A glutamate on an exposed strand is the landmark of this site on the IprA winged helix-turn-helix domain-containing protein from Enterobacterales. In the starting model, the backbone of a loop in a 63-residue minibinder hydrogen-bonds to it, while the binder's second and third strands reach across neighbouring leucines toward a helical part of the target. Every gain, loss and tie described here is a computed estimate rather than a measurement, and so is every structure.

The target sequence: MQAIEKSVISADCTDRKDKPNSHIQNLINCFLPYANTFETNNKQIFNYGNQDENTIIILLEGSISLYRKHDNMILNSESAPFIFGMGQQSTSPEYLFLRTQEPCLVATLSLTEAHRLIDDNELWESLAKLLIYTIARVYAHCAKISQLSAYEIIRFQLLELMNESPEIRSKTTAANYIISRTFLSRSGTMRILAELRAGNYISIEKGILHNVNHLPLKY

The starting binder: DWYTLLKVHKNRILFKDENGWVRVIKRKYFSKEDIEKLQKKPKRVRLRRTKDGRYVIIEVEDN

Predicted complex (target, then binder):
């Protein structure tokens, strides 16, 4: 195993530890009286940008992923509580969409109304905290998939999978989770996962990741 | 703890807790009797969580 360690932003960008839960709740409380809540199906699609009136998606329970439209790569995944769509712009071409990863409870609100409510209630700091968190998550993902070896990418993705909701962890195979978020091939991914399982670094049964032991930084 | 009832959905119930935080509890964690109480849309309910992770309504405040 090579002892080369590239500069990795993931150690500084932690999705659950740095999540600004109190600020997200402040935004939700501000928005919720003006939004209708509803339950979704799994794999339900929501637009992202490029509309006369863009909407935000308030995630109250469940998980949603942001997809790149060209190849359906998942760029970001978040579990409740969270708010998607605050970074939309009205004039940009649509490159993205949102899709639920499980049945969810959500609410929608126009971006214009969300901005008005933020301004009226002096919640711009809370929005900034949410956007900083979101940006850090996306940058860390992009940096890792573009700069790391296949093993290092798989290691990162296994750790991210363990931070997902129980619904996602129990219903998404480790291989499918990795392939949908990276450029890695299925065969290469399966080979590395098999090696990690044989070495007792991970516990996988019928493709489902149950546990991650002390994964080495290099393999 | 007291929870303000916000809305009852097909599979989920939306509350606001005493700290003002939005909370969601799945319908399956309540008894059928307690679901019937929630469907009458009380203003607030007092909930107790059992050790097995279910919820019991111990007090109801009506509108």
């Amino acid at each position: 195993m090579q002892a080369i360690e590239k500069s990795v932003i993931s150690a500084d960008c932690t999705d659950r530890k740095d999540k600004p839960n109190s600020h997200i709740q402040n935004l939700i409380n501000c928005f919720l009286p003006y939004a209708n809540t509803f339950e979704t199906n799994n794999k339900q699609i929501f637009n992202y940008g490029n509309q006369d009136e863009n909407t935000i998606i308030i995630l109250l329970e469940g998980s949603i992923s942001l997809y790149r439209k060209h190849d359906n790569m998942i760029l970001n995944s978040e579990s409740a509580p969270f708010i998607f769509g605050m970074g939309q712009q009205s004039t940009s071409p649509e490159y993205l969409f949102l899709r639920t990863q499980e049945p969810c409870l959500v609410a929608t609100l126009s971006l214009t109304e969300a901005h008005r409510l933020i301004d009226d209630n002096e919640l711009w700091e809370s929005l900034a905290k949410l956007l900083i968190y979101t940006i850090a998550r996306v940058y860390a993902h992009c940096a890792k998939i573009s700069q790391l070896s296949a093993y290092e990418i798989i290691r990162f993705q296994l750790l991210e999978l363990m931070n997902e909701s129980p619904e996602i962890r129990s219903k998404t195979t480790a291989a499918n989770y990795i392939i949908s978020r990276t450029f890695l091939s299925r065969s290469g991914t399966m080979r590395i996962l098999a090696e990690l399982r044989a070495g007792n670094y991970i516990s996988i049964e019928k493709g489902i990741l149950h546990n991650v032991n002390h994964l080495p930084l290099k393999y | 703890d007291w929870y303000t009832l916000l809305k009852v959905h097909k599979n989920r119930i939306l509350f606001k807790d005493e700290n003002g935080w939005v909370r969601v509890i799945k319908r399956k964690y309540f008894s059928k009797e307690d679901i019937e109480k929630l469907q009458k849309k009380p203003k607030r309910v007092r909930l107790r969580r059992t050790k097995d992770g279910r919820y019991v309504i111990i007090e109801v405040e009506d509108n």

Each mutant is made from the working design, the best binder so far, and is compared with it. Mutations are always in the binder.

Problem: What does R49E, a charge reversal on the binder's fourth strand, do?

Solution: The mutant ranks higher and becomes the working design. Neither the arginine nor the glutamate keeps up any contact with the target, so the interface does not explain the gain.

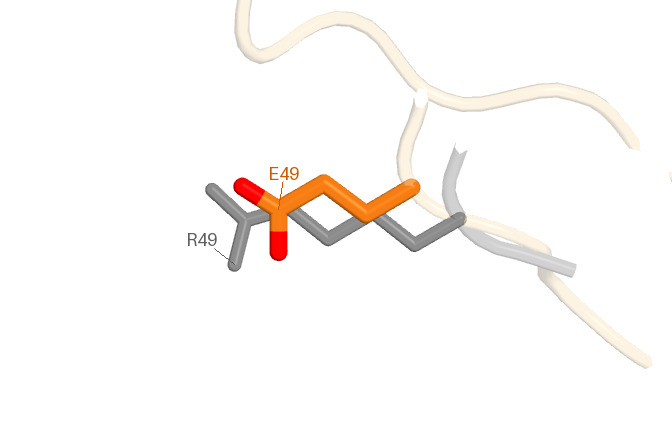
R49E is shown with the old side chain gray and the new one orange; target residues, blue in the close-ups, are too distant to appear here. Only one of the repeated predictions is pictured each time, with dashes for its possible hydrogen bonds; the text follows the consensus of the predictions, so the two can differ.

Problem: How does the binder fare with H9G in the loop and R12Y on its second strand?

Solution: It is far inferior by the score. H9 rests against target T37, E39 and L105. R12 forms salt bridges with target E39 and E61, hydrogen-bonds to the backbone of P103, and lies along C104 and L105. The mutant cannot be placed reliably on the target. Glycine leaves no side chain to pack and tyrosine has no positive charge, so either mutation could be responsible.

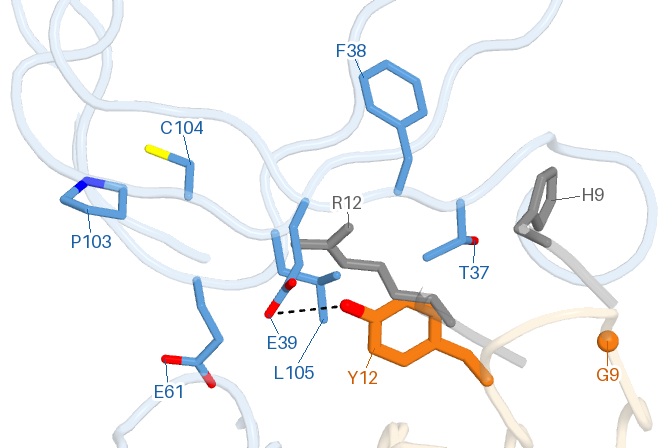
H9G and R12Y are shown with target T37, F38, E39, E61, P103, C104 and L105.

Problem: What if R12I is paired with G20V on the third strand?

Solution: The pair is expected to reduce affinity greatly. Isoleucine cannot supply the arginine's salt bridges. Binder G20 hydrogen-bonds through its backbone to target N29, and a branched valine might strain that arrangement. No dependable binding mode emerges to separate these possibilities.

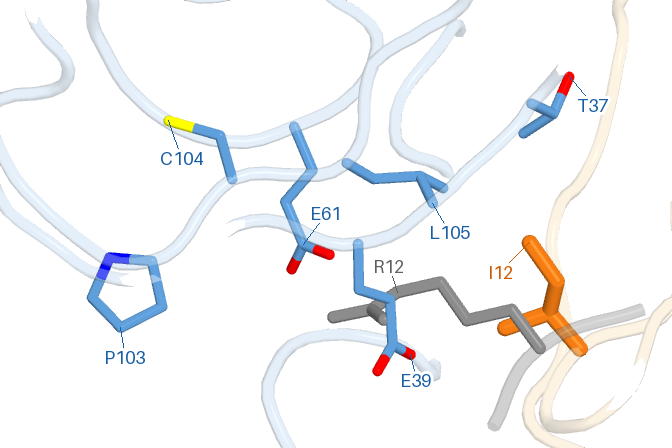
R12I is shown among target T37, E39, E61, P103, C104 and L105.

Problem: Where does H9F, together with K16R on the second strand, leave the design?

Solution: It ranks far higher, and both mutations are carried forward. F9 meets the same target residues as the histidine, T37, E39 and L105, but its larger, nonpolar ring may cover their carbon surfaces better. Where K16 only grazes target N29, R16 makes a hydrogen bond to it, plausibly thanks to its longer reach. Since the mutations arrive together, neither can claim the credit alone.

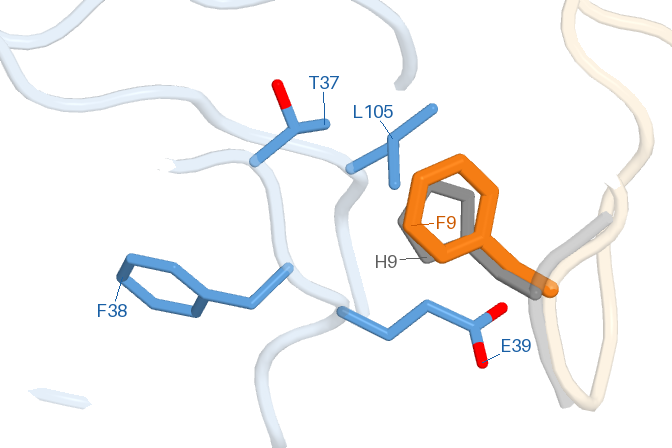
H9F is shown beside target T37, F38, E39 and L105.

Problem: What follows from K7Q on the first strand and L14M on the second?

Solution: This mutant is expected to enhance affinity, and it takes over as the working design. Binder position 7 has no lasting contact with the target before or after. L14 just brushes target L32, L60 and L105, whereas M14 settles against L32. The flexible, unbranched methionine may reach a surface that leucine cannot, although a contribution from K7Q is not excluded.

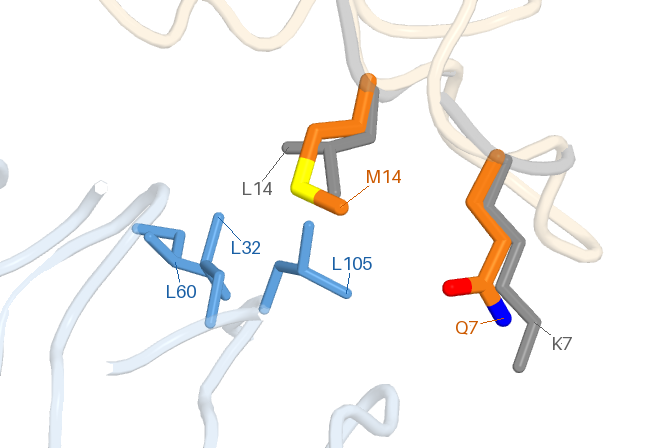
L14M and K7Q are shown with target L32, L60 and L105.

Problem: How do V22I on the third strand and K40R in the binder's helix compare with the working design?

Solution: The ranking is essentially unchanged, and neither is kept. Like valine, I22 makes a backbone hydrogen bond to target Q25 and sits against I28 and L32, and it also reaches N29. Binder position 40 stays out of the interface with either residue. There seems to be room for an extra carbon at position 22, with no evident reward.

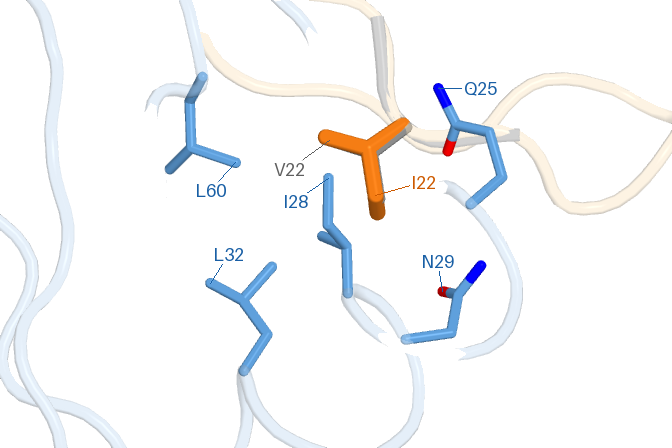
V22I is shown with target Q25, I28, N29, L32 and L60.

Problem: Suppose the loop takes N11R while M14L restores the original leucine. What then?

Solution: The result is inferior by the score, so N11 and M14 stay. The hydrogen bond from binder position 11 to target E39 survives, as a backbone bond can when the side chain changes. L14 gives up methionine's packing against target L32 and again only skims L32, L60 and L105. This agrees with a preference for methionine, though both comparisons include a second mutation.

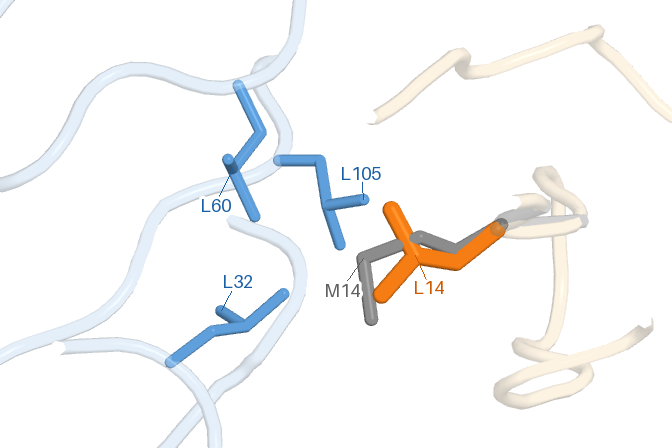
M14L is shown near target L32, L60 and L105, with the old binder laid onto the new pose.

Problem: What is the effect of V24I alone, which adds one carbon on the third strand?

Solution: The mutant ranks far lower. V24 nestles against target L60, E61 and L105, and with isoleucine the model finds no convincing way to seat the binder. The likely inference is that this space is too tight for more than valine. A substitution tolerated at position 22 need not be tolerated two residues along.

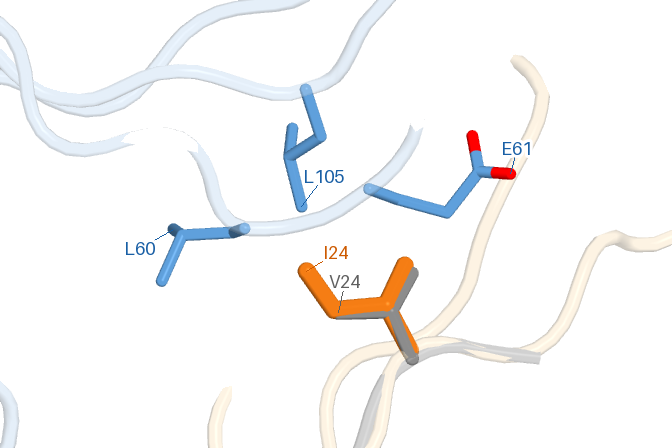
V24I is shown with target L60, E61 and L105, the mutant laid onto the earlier design's pose.

Problem: How does the loop respond to F9R?

Solution: A large reduction in affinity is expected. The ring that covers target T37, E39 and L105 is gone, and the binder's placement becomes uncertain. Arginine might look like a natural partner for E39, but binder R12 already pairs with that glutamate, and position 9 appears to need nonpolar packing more than another charge.

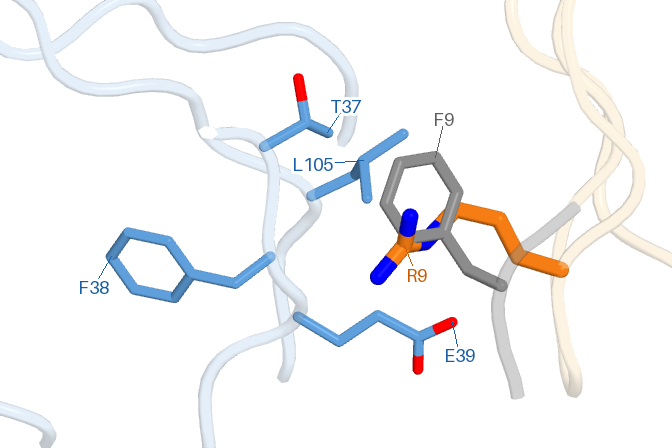
F9R is shown beside target T37, F38, E39 and L105.

Problem: What happens with two asparagines, F9N and V22N?

Solution: By the score, this mutant is far inferior. F9 lies against target T37, E39 and L105, and V22 against target I28 and L32; no trustworthy arrangement is found for their replacements. Polar amides are costly to bury against hydrocarbon, which could matter at either position.

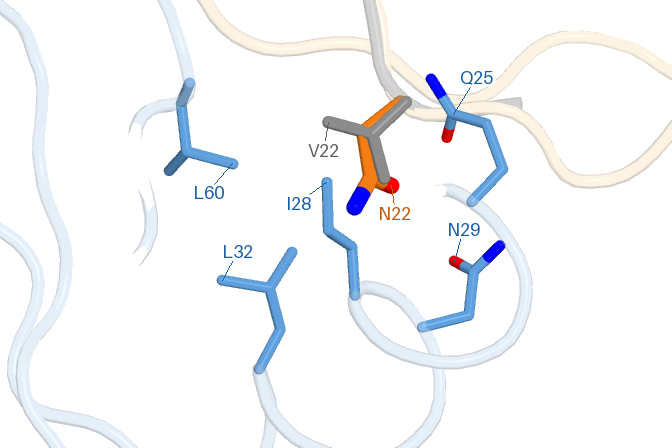
V22N is shown with target Q25, I28, N29, L32 and L60, the mutant overlaid on the earlier design's pose.

Problem: What comes of changing the third strand with W21S and V24R?

Solution: The design drops far down the ranking. Binder W21 spreads over target N21, S22 and Q25, a helical surface that serine is too small to cover. V24R puts a long, charged chain where valine meets target L60, E61 and L105. The mutant's contacts cannot be read with confidence, and because position 24 is sensitive even by itself, the cost of losing tryptophan remains unknown.

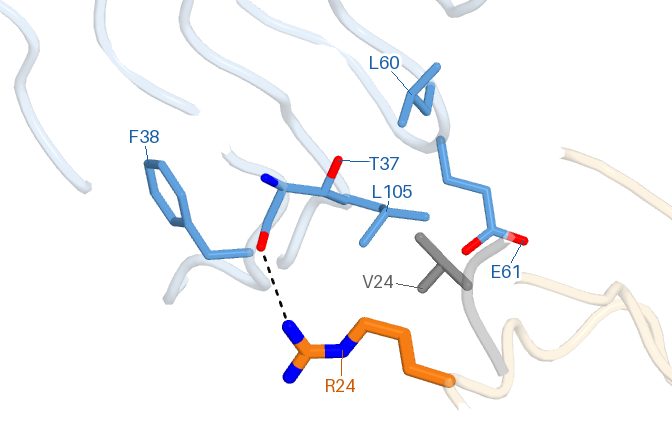
V24R is shown among target T37, F38, L60, E61 and L105.

Problem: How does F9L do alongside K28E, in the loop after the third strand?

Solution: It ranks far below the working design. Binder K28 has no regular partner on the target, whereas F9 covers target T37, E39 and L105, and the mutant has no well-defined bound position. Leucine is hydrophobic but lacks a flat ring, so shape may matter here. The charge reversal could also hurt near an acidic target surface.

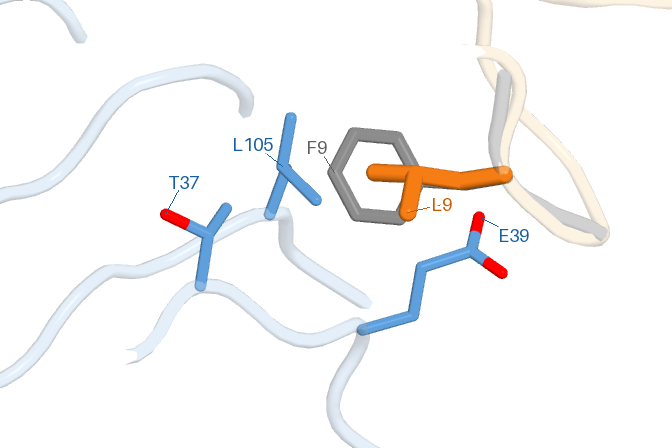
F9L is shown with target T37, E39 and L105, the mutant superimposed on the earlier design's pose.

Problem: And if F9N removes a ring from the loop while V24Y adds one to the third strand?

Solution: The combination is expected to reduce affinity sharply. Both original residues touch target L105, with F9 also against T37 and E39, and V24 against L60 and E61. The prediction no longer settles on a complex. Asparagine probably offers too little nonpolar surface and tyrosine too much bulk, though their shares cannot be separated.

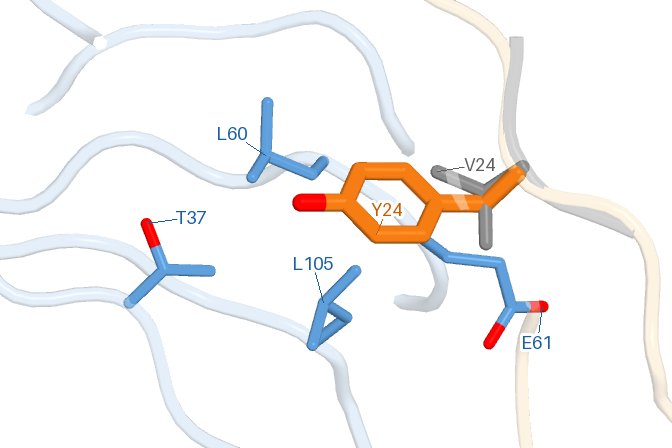
V24Y is shown with target T37, L60, E61 and L105, the mutant laid onto the earlier design's pose.

Problem: What does K26L, further along the third strand, do by itself?

Solution: It makes the design far inferior by the score. In the working design K26 leans against target E61, and with leucine the binder's position is in doubt. No salt bridge is modelled for this lysine, so its modest contact does not fully explain the loss. A positive charge near the glutamate may nonetheless be useful.

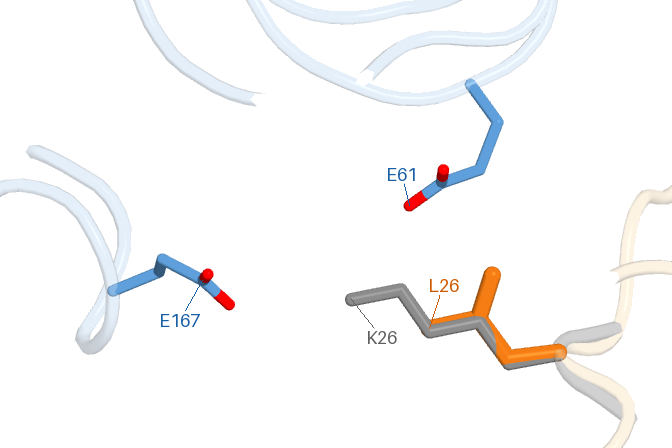
K26L is shown with target E61 and E167, the mutant overlaid on the earlier design's pose.

Problem: Where does R12A, which trims the side chain to a methyl group, rank?

Solution: Far lower. A12 keeps the backbone hydrogen bond to target E39 but loses the salt bridges to E39 and E61, the hydrogen bond to the backbone of P103, and the packing along E61, C104 and L105. New salt bridges appear from binder K26 to target E102 and from binder K28 to target E167, yet they do not make up the difference. As the only mutation, R12A isolates the value of the arginine side chain.

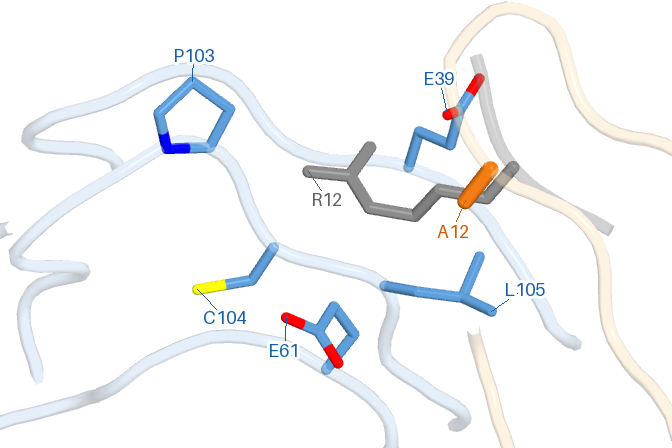
R12A is shown with target E39, E61, P103, C104 and L105.

Problem: What is the outcome of F9D in the loop with K26P on the third strand?

Solution: Predicted affinity is greatly reduced. F9 packs against target T37, E39 and L105, and K26 against target E61, while the mutant yields no credible docking. Aspartate would bring a negative charge close to E39, and proline both removes the lysine's charge and tends to disrupt strands. Either could account for the loss.

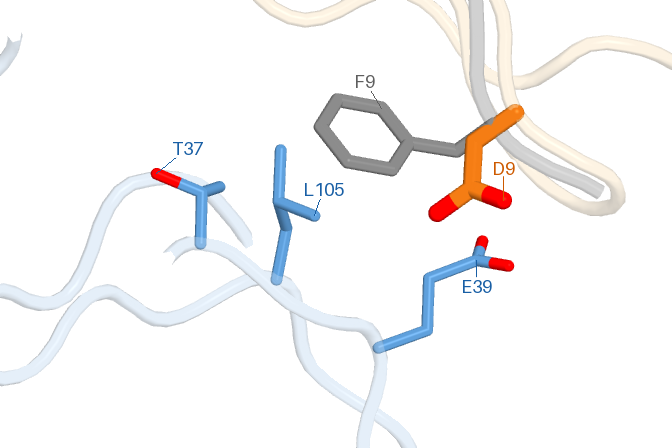
F9D is shown with target T37, E39 and L105, the mutant superimposed on the earlier design's pose.

The best design overall carries K7Q, H9F, L14M, K16R and R49E. It ranks far higher than the starting binder, and its interface is predicted with confidence.

Its sequence: DWYTLLQVFKNRIMFRDENGWVRVIKRKYFSKEDIEKLQKKPKRVRLRETKDGRYVIIEVEDN

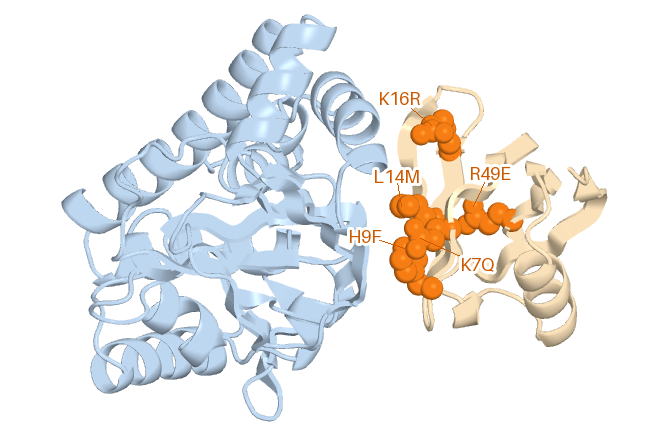
The whole final complex is shown with the target pale blue, the binder pale orange and the side chains that differ from the start as orange spheres.

What, then, does this target want from a binder? The predictions favor an arginine at binder position 12, bridging target E39 and E61, while the backbone of binder residues 10 to 12 hydrogen-bonds to E39. They favor phenylalanine at position 9 over target T37, E39 and L105, a compact valine at 24 against target L60, E61 and L105, and lysine at 26 beside E61.

On the helical side of the site, the favored design has methionine at 14 against target L32, arginine at 16 and the backbone of glycine 20 bonding to target N29, and tryptophan at 21 across target N21, S22 and Q25. Valine or isoleucine serves at 22, next to target I28 and L32. These preferences are less certain, since none of these positions is changed alone.

The predictions argue most directly against trimming the binder's R12, enlarging V24, putting a charge in place of F9, or exchanging K26 for leucine. Nearby glutamates do not make every position a good home for a positive charge, and nearby leucines do not make room for every hydrophobic side chain.